The target is the bacterial divalent-cation tolerance protein CutA.

Target sequence: MAHALVITTTDSADVAGQLAEAAVRERLAACAQVLGPVTSTYRWQGRVETAQEFQVHFKTARPDELIAHLGAAHPYDEPELISVPITGGSPGYLAWLTAESGA

Starting nanobody, numbered sequentially along the chain: EVQLVESGGGLVQAGGSLGLSCSASGLTVSDYAMGWYRQAPGKQREFVARIKSNGYTIYADTVKGRFTISRDNAKNTVYLQMNSLKPEDTAVYYCSSHRGSYGAYWGQGTLVTVSS

Structure prediction before any mutation:
């Protein structure tokens, strides 16, 4: 059983909310949390830049299927889209996570 | 050198329609997530619409059902058809190009004014 935190980032709170809502509606995630604004610092065209962005944190028992869905739905072609394994948690929460994001 | 050049902005009455174009050079629009953002005076730039390289489209909730993004690959051009315009749609509209999570190419913008 692969419980995971999946993280993606976008520059629009509206789009972040859309991604969160769709993933939960499709039962690809049990929960999605929109965090932000955050200040992202990165290198672009040889310069260090900053941007205001929003993160979405998804809790899921189906990380691979969720990642495929998010890649298709995300406004960027190659978005920040990573999976972090959940190595433990309260049994009731993990059971709920499985029930609400299981096939 | 990548250039994105917007055109089609102007003054339009509420309820009217207006079509914007973004001509690209130095990149192929079908290889990028191309999009439209807008910035009203005194406000932060906000997302409007995007068309991904695979053709999937995404809209801000405030414009769904009224705005349509499309592209013409042969002309290397992206369009934004704006219908049922409202005074709150008044803004400078910017074309953008994203390939990865960070960094973008931007046009200089075209002003759309929607009068009551």
């Amino acid at each position: 059983m692969a419980h995971a935190l999946v993280i993606t980032t976008t520059d629009s709170a509206d789009v972040a909310g859309q991604l969160a809502e769709a993933a939960v509606r499709e039962r690809l995630a049990a929960c999605a949390q929109v965090l932000g604004p955050v200040t992202s610092t990165y290198r672009w065209q040889g310069r260090v830049e900053t941007a205001q962005e929003f993160q979405v944190h998804f809790k899921t028992a189906r990380p691979d299927e969720l990642i495929a869905h998010l890649g298709a739905a995300h406004p960027y072609d190659e978005p920040e889209l990573i999976s972090v394994p959940i190595t433990g948690g309260s049994p009731g929460y993990l059971a709920w996570l499985t029930a609400e994001s299981g096939a | 050198e990548v250039q994105l050049v917007e055109s089609g902005g102007g003054l339009v009455q509420a309820g009217g329609s207006l079509g914007l174009s973004c001509s690209a050079s130095g990149l192929t629009v079908s290889d990028y997530a191309m999009g439209w953002y807008r910035q009203a005076p005194g406000k932060q730039r906000e997302f409007v619409a995007r068309i991904k390289s695979n053709g999937y489209t995404i809209y801000a909730d405030t414009v769904k059902g009224r705005f349509t993004i499309s592209r013409d690959n042969a002309k290397n051009t992206v369009y934004l058809q704006m219908n049922s315009l409202k005074p709150e749609d008044t803004a400078v509209y910017y074309c953008s190009s994203h390939r990865g999570s960070y960094g973008a190419y931007w046009g200089q913008g075209t002003l759309v004014t929607v009068s009551s």

All structures and outcomes here are computed predictions that have not been verified by experiment.

## Round 1: Tyr102→Asp

The predicted change in binding for Tyr102→Asp, in the binder's CDR3 loop, is a decrease. An aromatic ring gives way to a short acid, but neither version has a reliable placement on CutA, so contacts cannot explain the loss. The starting design remains the template, the best design so far.

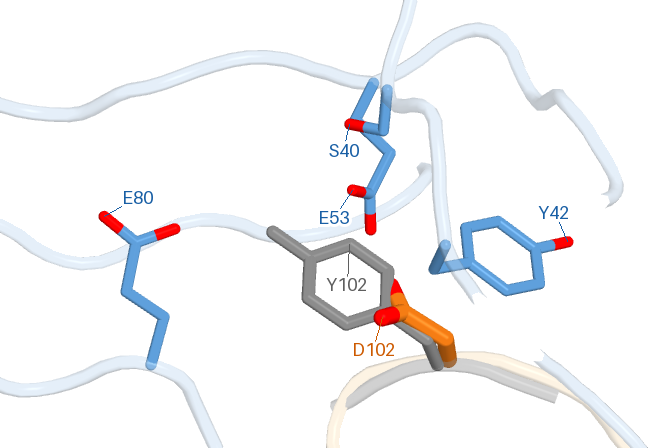
Tyr102→Asp near target Ser40, Tyr42 and Glu53, with the old side chain gray, the new one orange and target residues blue. Here and below, any dashes link polar atoms that lie close in one sampled model; the text goes by what most predictions agree on, which may be fewer bonds.

## Round 2: Tyr59→Leu

Tyr59→Leu in CDR2 seems neutral for predicted binding. The nanobody finds no convincing position with either the ring or the smaller aliphatic side chain, and the template keeps tyrosine.

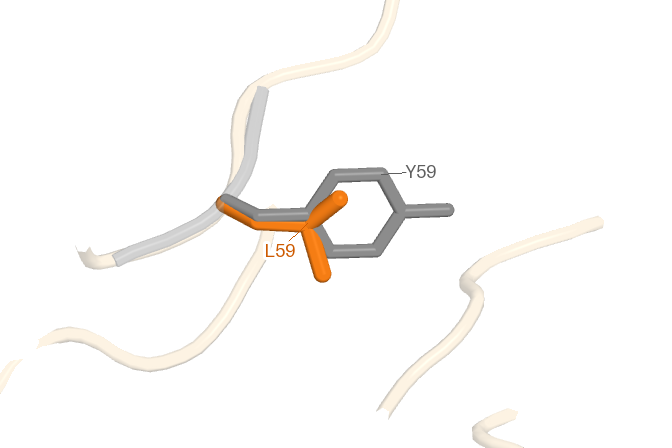
Tyr59→Leu, with no target residue close enough to draw.

## Round 3: Ala33→Thr

Next is Ala33→Thr in CDR1, and the result is modelled as a looser binder than the template. Threonine adds a branch and a hydroxyl, but with both placements uncertain, the cause is unclear. Alanine stays.

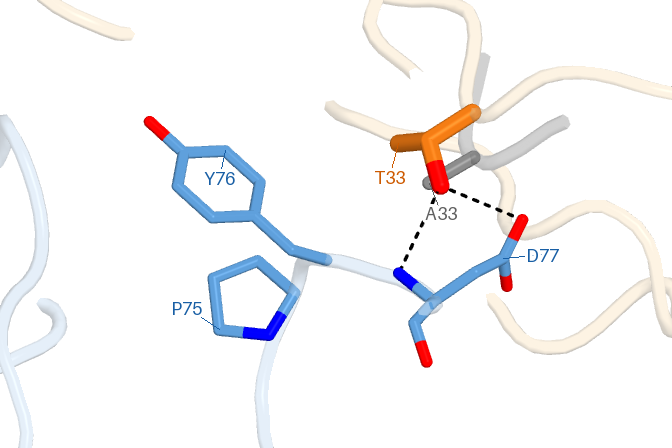
Ala33→Thr near target Pro75, Tyr76 and Asp77.

## Round 4: Ile58→Lys

With Ile58→Lys installed in CDR2, the binder is expected to be inferior. A compact hydrophobic side chain becomes long and charged, again without a dependable interface to interpret. The mutation is dropped.

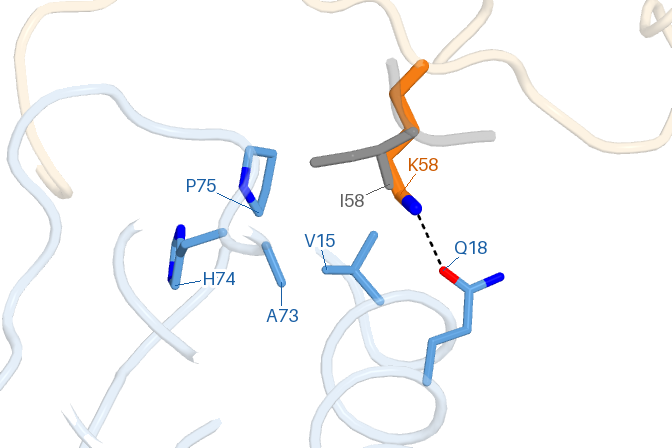
Ile58→Lys near target Val15, Gln18 and Pro75.

## Round 5: Tyr56→Thr/Arg99→Ile

Compared with the template, Tyr56→Thr/Arg99→Ile produces about the same predicted binding. Ile99 in CDR3 rests against target Trp44, while Thr56 in CDR2 has no consistent partner. The pair is not kept.

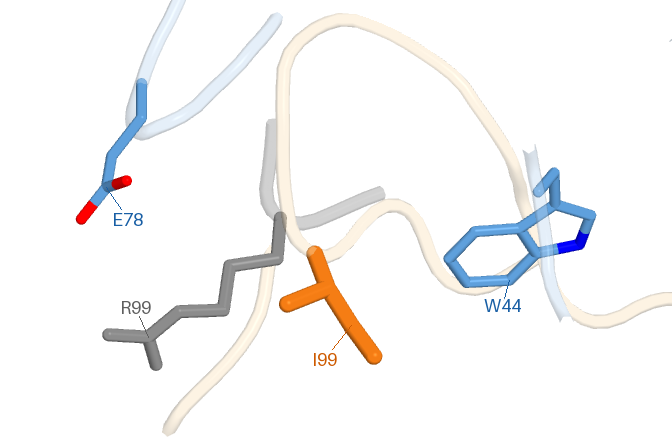
Arg99→Ile near target Trp44 and Glu78.

## Round 6: Lys52→Arg/Ser53→Thr

For Lys52→Arg/Ser53→Thr, computed binding increases. CDR2 now has a defined site. Arg52 forms a salt bridge with target Asp77, lies along Pro75, Tyr76 and Asp77, and hydrogen-bonds to the target backbone at Gly71, Ala72 and His74. Thr53 also holds target Asp77, through backbone and side-chain hydrogen bonds.

Arginine's broad tip can donate more hydrogen bonds than lysine's, which plausibly suits this run of carbonyls, though neither mutation is tested alone. Both enter the template.

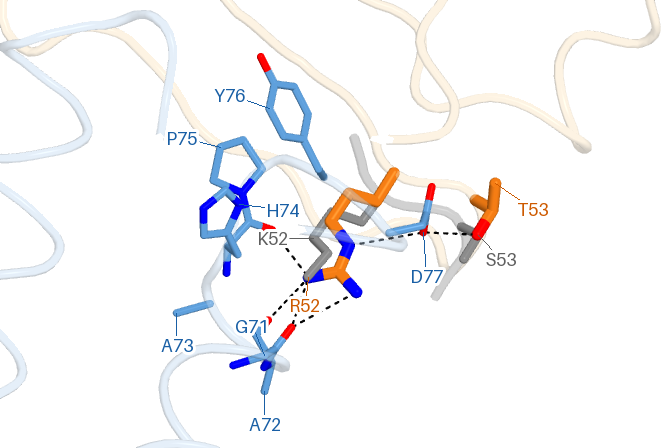
Lys52→Arg/Ser53→Thr beside the target stretch from Gly71 to Asp77.

## Round 7: His98→Arg/Ala104→Gly

His98→Arg/Ala104→Gly in CDR3 appears to hurt predicted binding. In the template, His98 leans on target Tyr76 and Ala104 grazes target Trp44. The double mutant cannot be placed with confidence, leaving no way to assign blame. The template is unchanged.

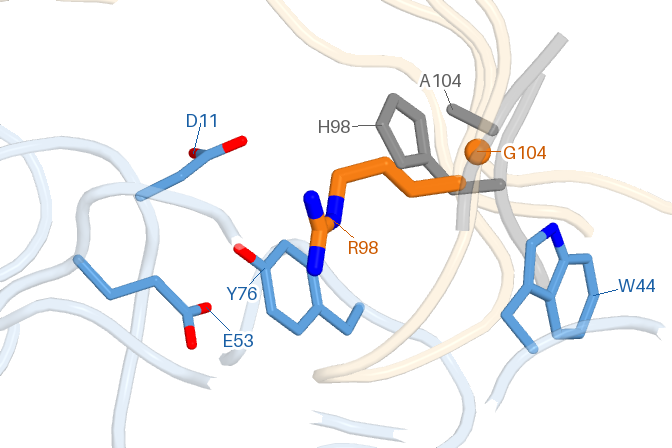
His98→Arg/Ala104→Gly near target Asp11, Trp44 and Tyr76.

## Round 8: His98→Arg/Gly100→Arg

Here the candidate is His98→Arg/Gly100→Arg, and it is predicted to bind more tightly than the template. Arg98 preserves the contact with target Tyr76 and adds a salt bridge to Asp11. Where Gly100 only skimmed target Tyr76 and Glu78, Arg100 lies against Glu78 and pairs with its charge. Elsewhere, binder Lys64 gains a hydrogen bond to target Gln18, and binder Arg50 leaves target Tyr76.

Long, positive side chains seem to suit this acidic patch, although their separate contributions are unknown. Both are carried forward.

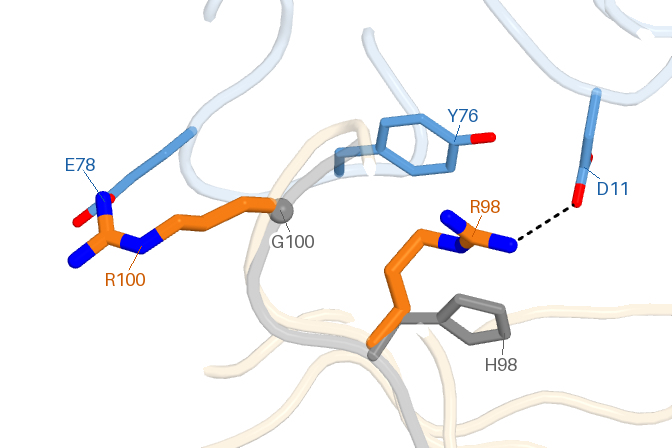
His98→Arg/Gly100→Arg with target Asp11, Tyr76 and Glu78.

## Round 9: Arg99→Tyr

With Arg99→Tyr in place, the model predicts a superior binder. Arg99 made a backbone hydrogen bond with target Glu78, whereas Tyr99 packs against target Trp44. The binder also gives up the Arg100 salt bridge and Ser101's contacts with target Tyr76 and Glu80. Contact between the two aromatic side chains apparently outweighs those losses, and Tyr99 joins the template.

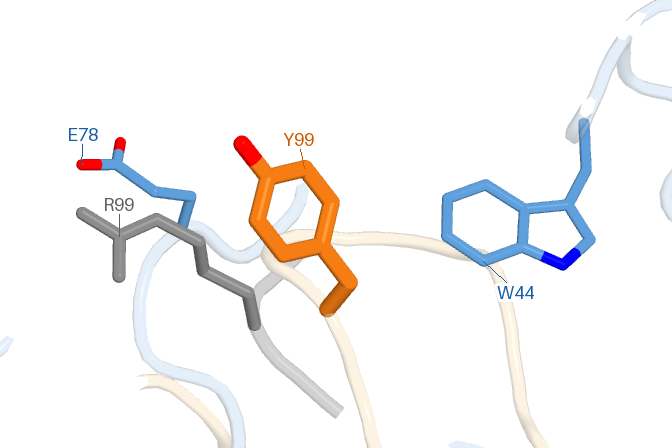
Arg99→Tyr with target Trp44 and Glu78.

## Round 10: Ala104→Phe

Set against the template, Ala104→Phe gives looser modelled binding. Alanine lightly touches target Trp44, and the much larger ring only brushes target Asp11, Tyr42, Trp44 and Ala51. It probably finds no pocket to fill. Despite a new hydrogen bond from binder Asp61 to target Gln18, the mutation is discarded.

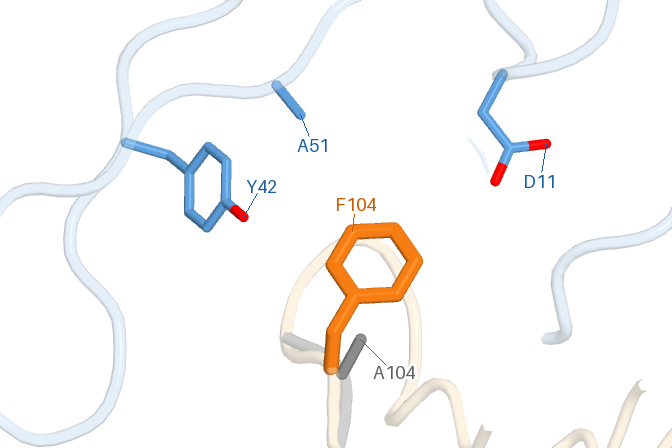
Ala104→Phe near target Asp11, Tyr42 and Ala51.

## Round 11: Ala104→Gly

The predicted effect of Ala104→Gly alone is an increase in binding. A glancing contact with target Trp44 becomes a hydrogen bond from the binder's backbone, while Arg52 loses its bond to target Ala72. Removing the methyl group may let the loop turn or approach more closely.

Gly104 is kept. The template now holds both mutations that fared poorly together in round 7, suggesting that their value depends on the surrounding loop.

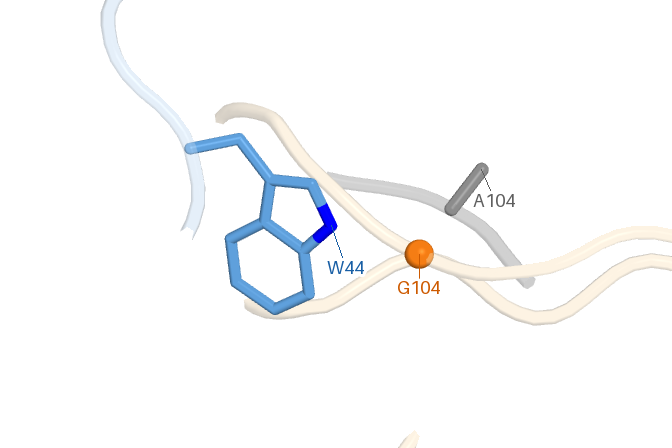
Ala104→Gly beside target Trp44.

## Round 12: Ile58→Tyr

Ile58→Tyr looks very damaging to predicted binding. Isoleucine sits against target Val15 and Pro75, and tyrosine retains both while hydrogen-bonding to the backbone of target Ala73. Other polar contacts appear too, including a salt bridge from binder Arg50 to target Asp11.

However, Arg52 loses its hold on target Tyr76, and Thr53 loses its backbone bond to target Asp77. The bigger ring may push CDR2 out of its preferred fit. Ile58 stays.

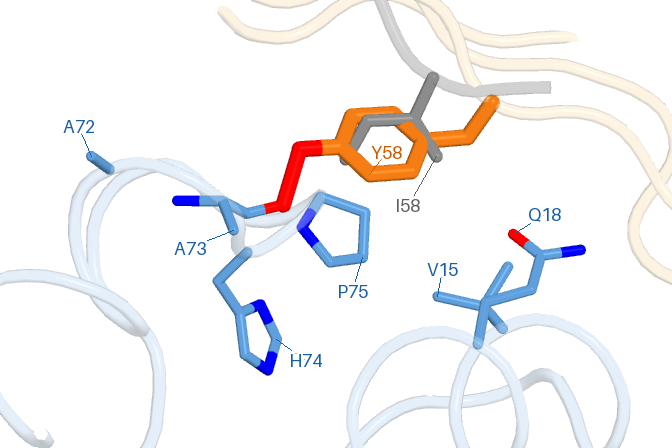
Ile58→Tyr near target Val15, Ala73 and Pro75.

## Round 13: Arg52→Leu/Tyr59→Asn

The pair under evaluation is Arg52→Leu/Tyr59→Asn, and it yields a far looser predicted binder, with no settled position on CutA. Leucine cannot reproduce arginine's salt bridge to target Asp77 or its hydrogen bonds to the nearby backbone. Tyr59 bonds to target Gln18 through its main chain, so losing Arg52 is the likelier cause, though unproven. Neither mutation is kept.

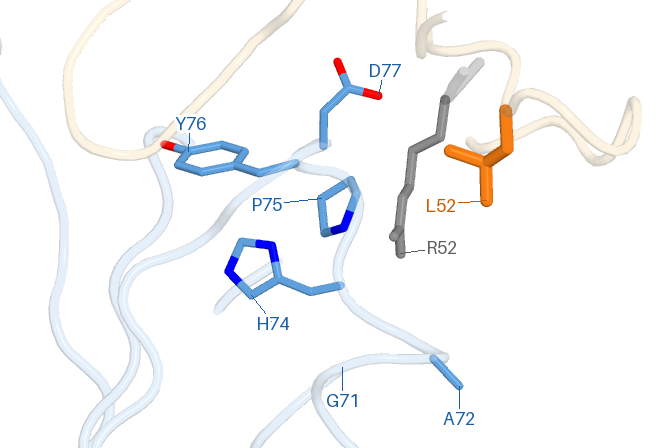
Arg52→Leu near target Gly71, His74, Tyr76 and Asp77.

## Round 14: Tyr102→Arg/Tyr105→Val

Carrying Tyr102→Arg/Tyr105→Val, the binder is expected to be far inferior. In the template, Tyr102 covers target Ser40, Tyr42 and Glu53 and hydrogen-bonds to Glu53. Tyr105 lies on target Trp44 and hydrogen-bonds to Gln45. Without the two rings the placement becomes uncertain, suggesting that this surface favors aromatic partners. Both tyrosines remain.

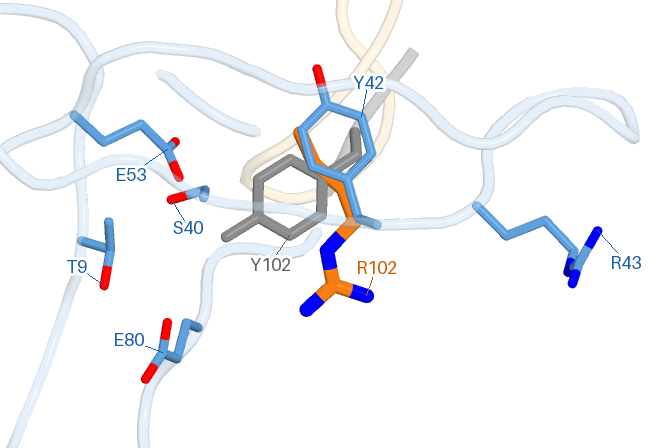
Tyr102→Arg near target Ser40, Tyr42, Arg43 and Glu53.

## Round 15: Ser101→His/Tyr102→Phe

Relative to the template, Ser101→His/Tyr102→Phe gives roughly equivalent computed binding. Phe102 keeps tyrosine's packing but lacks its hydrogen bond to target Glu53. Ser101 bonded only to the backbone of target Glu78, while His101 also bonds to target Glu53 and the Glu80 backbone, and touches Thr9, Tyr76 and Pro79. Gains and losses may cancel, or both may matter little. The template stands.

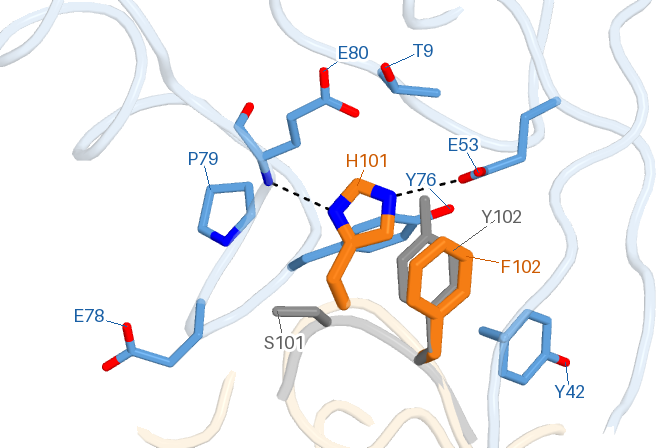
Ser101→His/Tyr102→Phe with target Tyr42, Glu53, Glu78 and Glu80.

## Round 16: Arg98→Asp/Ser101→Asn

For Arg98→Asp/Ser101→Asn, predicted binding drops sharply, and no reliable complex emerges. Arg98 paired with target Asp11 and lay against Tyr76, so aspartate would replace an attraction with a likely repulsion. Asn101 might also disturb serine's bond to target Glu78. The pair is rejected.

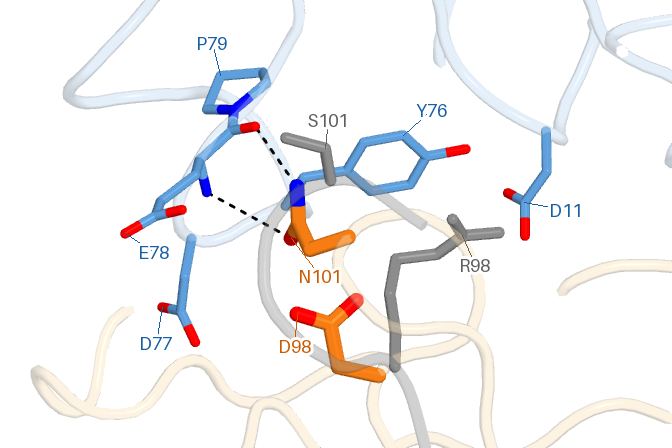
Arg98→Asp/Ser101→Asn near target Asp11, Tyr76 and Glu78.

## Round 17: Tyr99→Trp/Arg100→Asn

Tyr99→Trp/Arg100→Asn seems to weaken modelled binding severely. The template sets Tyr99 against target Trp44 and Arg100 against target Glu78, while the variant has no trustworthy placement. The larger ring may fit poorly, or the short, neutral asparagine may serve the acidic patch less well. Neither is carried forward.

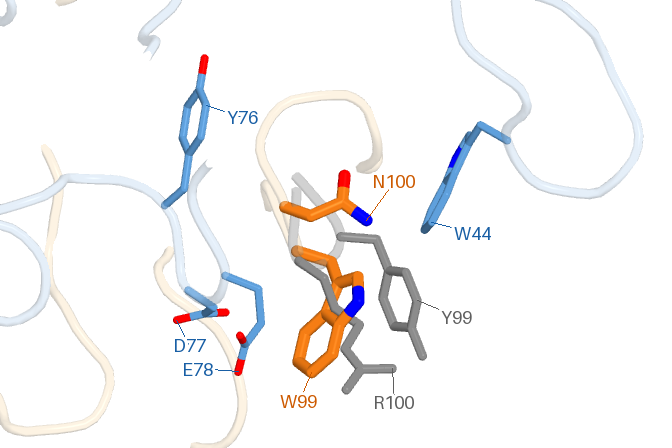
Tyr99→Trp/Arg100→Asn near target Trp44, Tyr76 and Glu78.

## Round 18: Tyr102→Ile

This time the mutation is Tyr102→Ile, and the prediction is a looser binder. Isoleucine touches target Tyr42 and Trp44 but loses Ser40 and Glu53, which both tyrosine and phenylalanine reach. A flat ring probably spans this surface better than a branched chain. New contacts from binder Arg50 to target Asp11 and binder Ser101 to target Pro79 do not compensate, so Tyr102 stays.

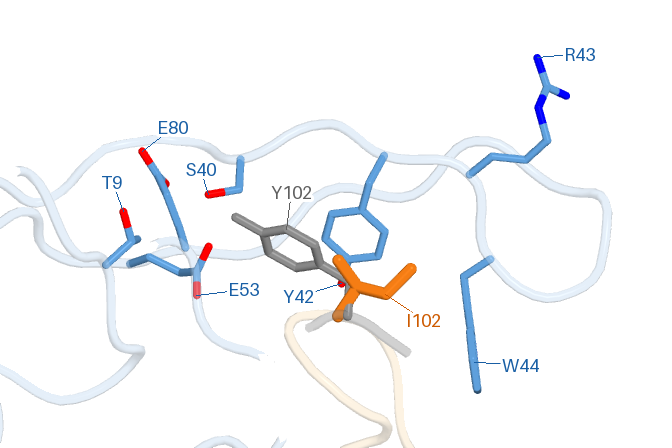
Tyr102→Ile near target Ser40, Tyr42, Trp44 and Glu53.

## Round 19: Ile58→Arg

With Ile58→Arg, the binder is predicted to be much weaker, and its position on CutA is no longer well defined. A long, charged side chain probably suits target Val15 and Pro75 poorly. Lysine and tyrosine also lost ground here, pointing to a preference for something compact and nonpolar. Isoleucine is retained.

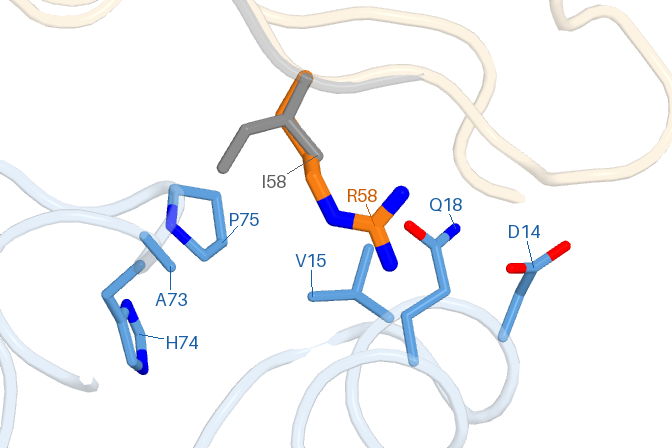
Ile58→Arg laid onto the template's pose, near target Val15, Gln18 and Pro75.

## What CutA wants from a binder

The best design is the template from round 11, carrying Lys52→Arg/Ser53→Thr/His98→Arg/Arg99→Tyr/Gly100→Arg/Ala104→Gly. It is predicted to bind far better than the start, with a confidently modelled interface.

Final sequence: EVQLVESGGGLVQAGGSLGLSCSASGLTVSDYAMGWYRQAPGKQREFVARIRTNGYTIYADTVKGRFTISRDNAKNTVYLQMNSLKPEDTAVYYCSSRYRSYGGYWGQGTLVTVSS

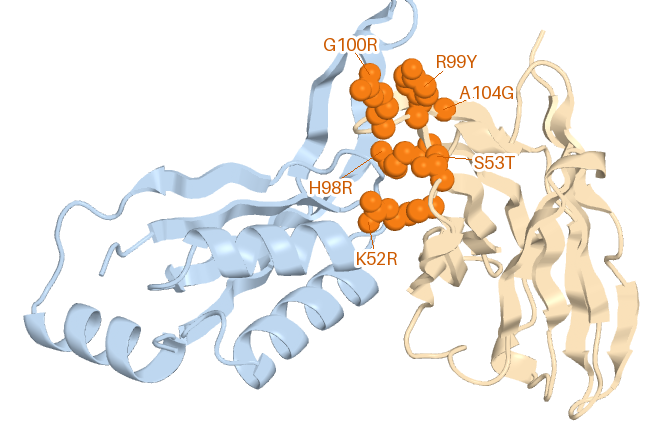
The final complex, with the target pale blue, the binder pale orange and side chains that differ from the start as orange spheres.

In CDR2, the predictions favor arginine at 52 with threonine at 53, engaging target Asp77 and the backbone before it. Position 58 prefers a compact hydrophobic side chain against target Val15 and Pro75. The binder's framework contributes as well, with Tyr37 on target Asp11, Phe47 on target Val15 and Lys64 on target Gln18.

In CDR3, they favor long, positive side chains at 98 and 100, facing target Asp11 and Glu78. Tyrosines at 99 and 105 meet target Trp44, and glycine at 104 lets the backbone bond to it. Position 102 does best with an aromatic ring across target Ser40, Tyr42 and Glu53.

The predictions argue against bulk or positive charge at 58, a large ring at 104 and nonaromatic residues at 102. On the less direct evidence of paired mutations, they also discourage an acid at 98, removing Arg52, or replacing Tyr99 and Arg100 together. Extra contacts alone do not ensure better predicted binding, particularly when they come at the expense of the grip on target Tyr76 and Asp77.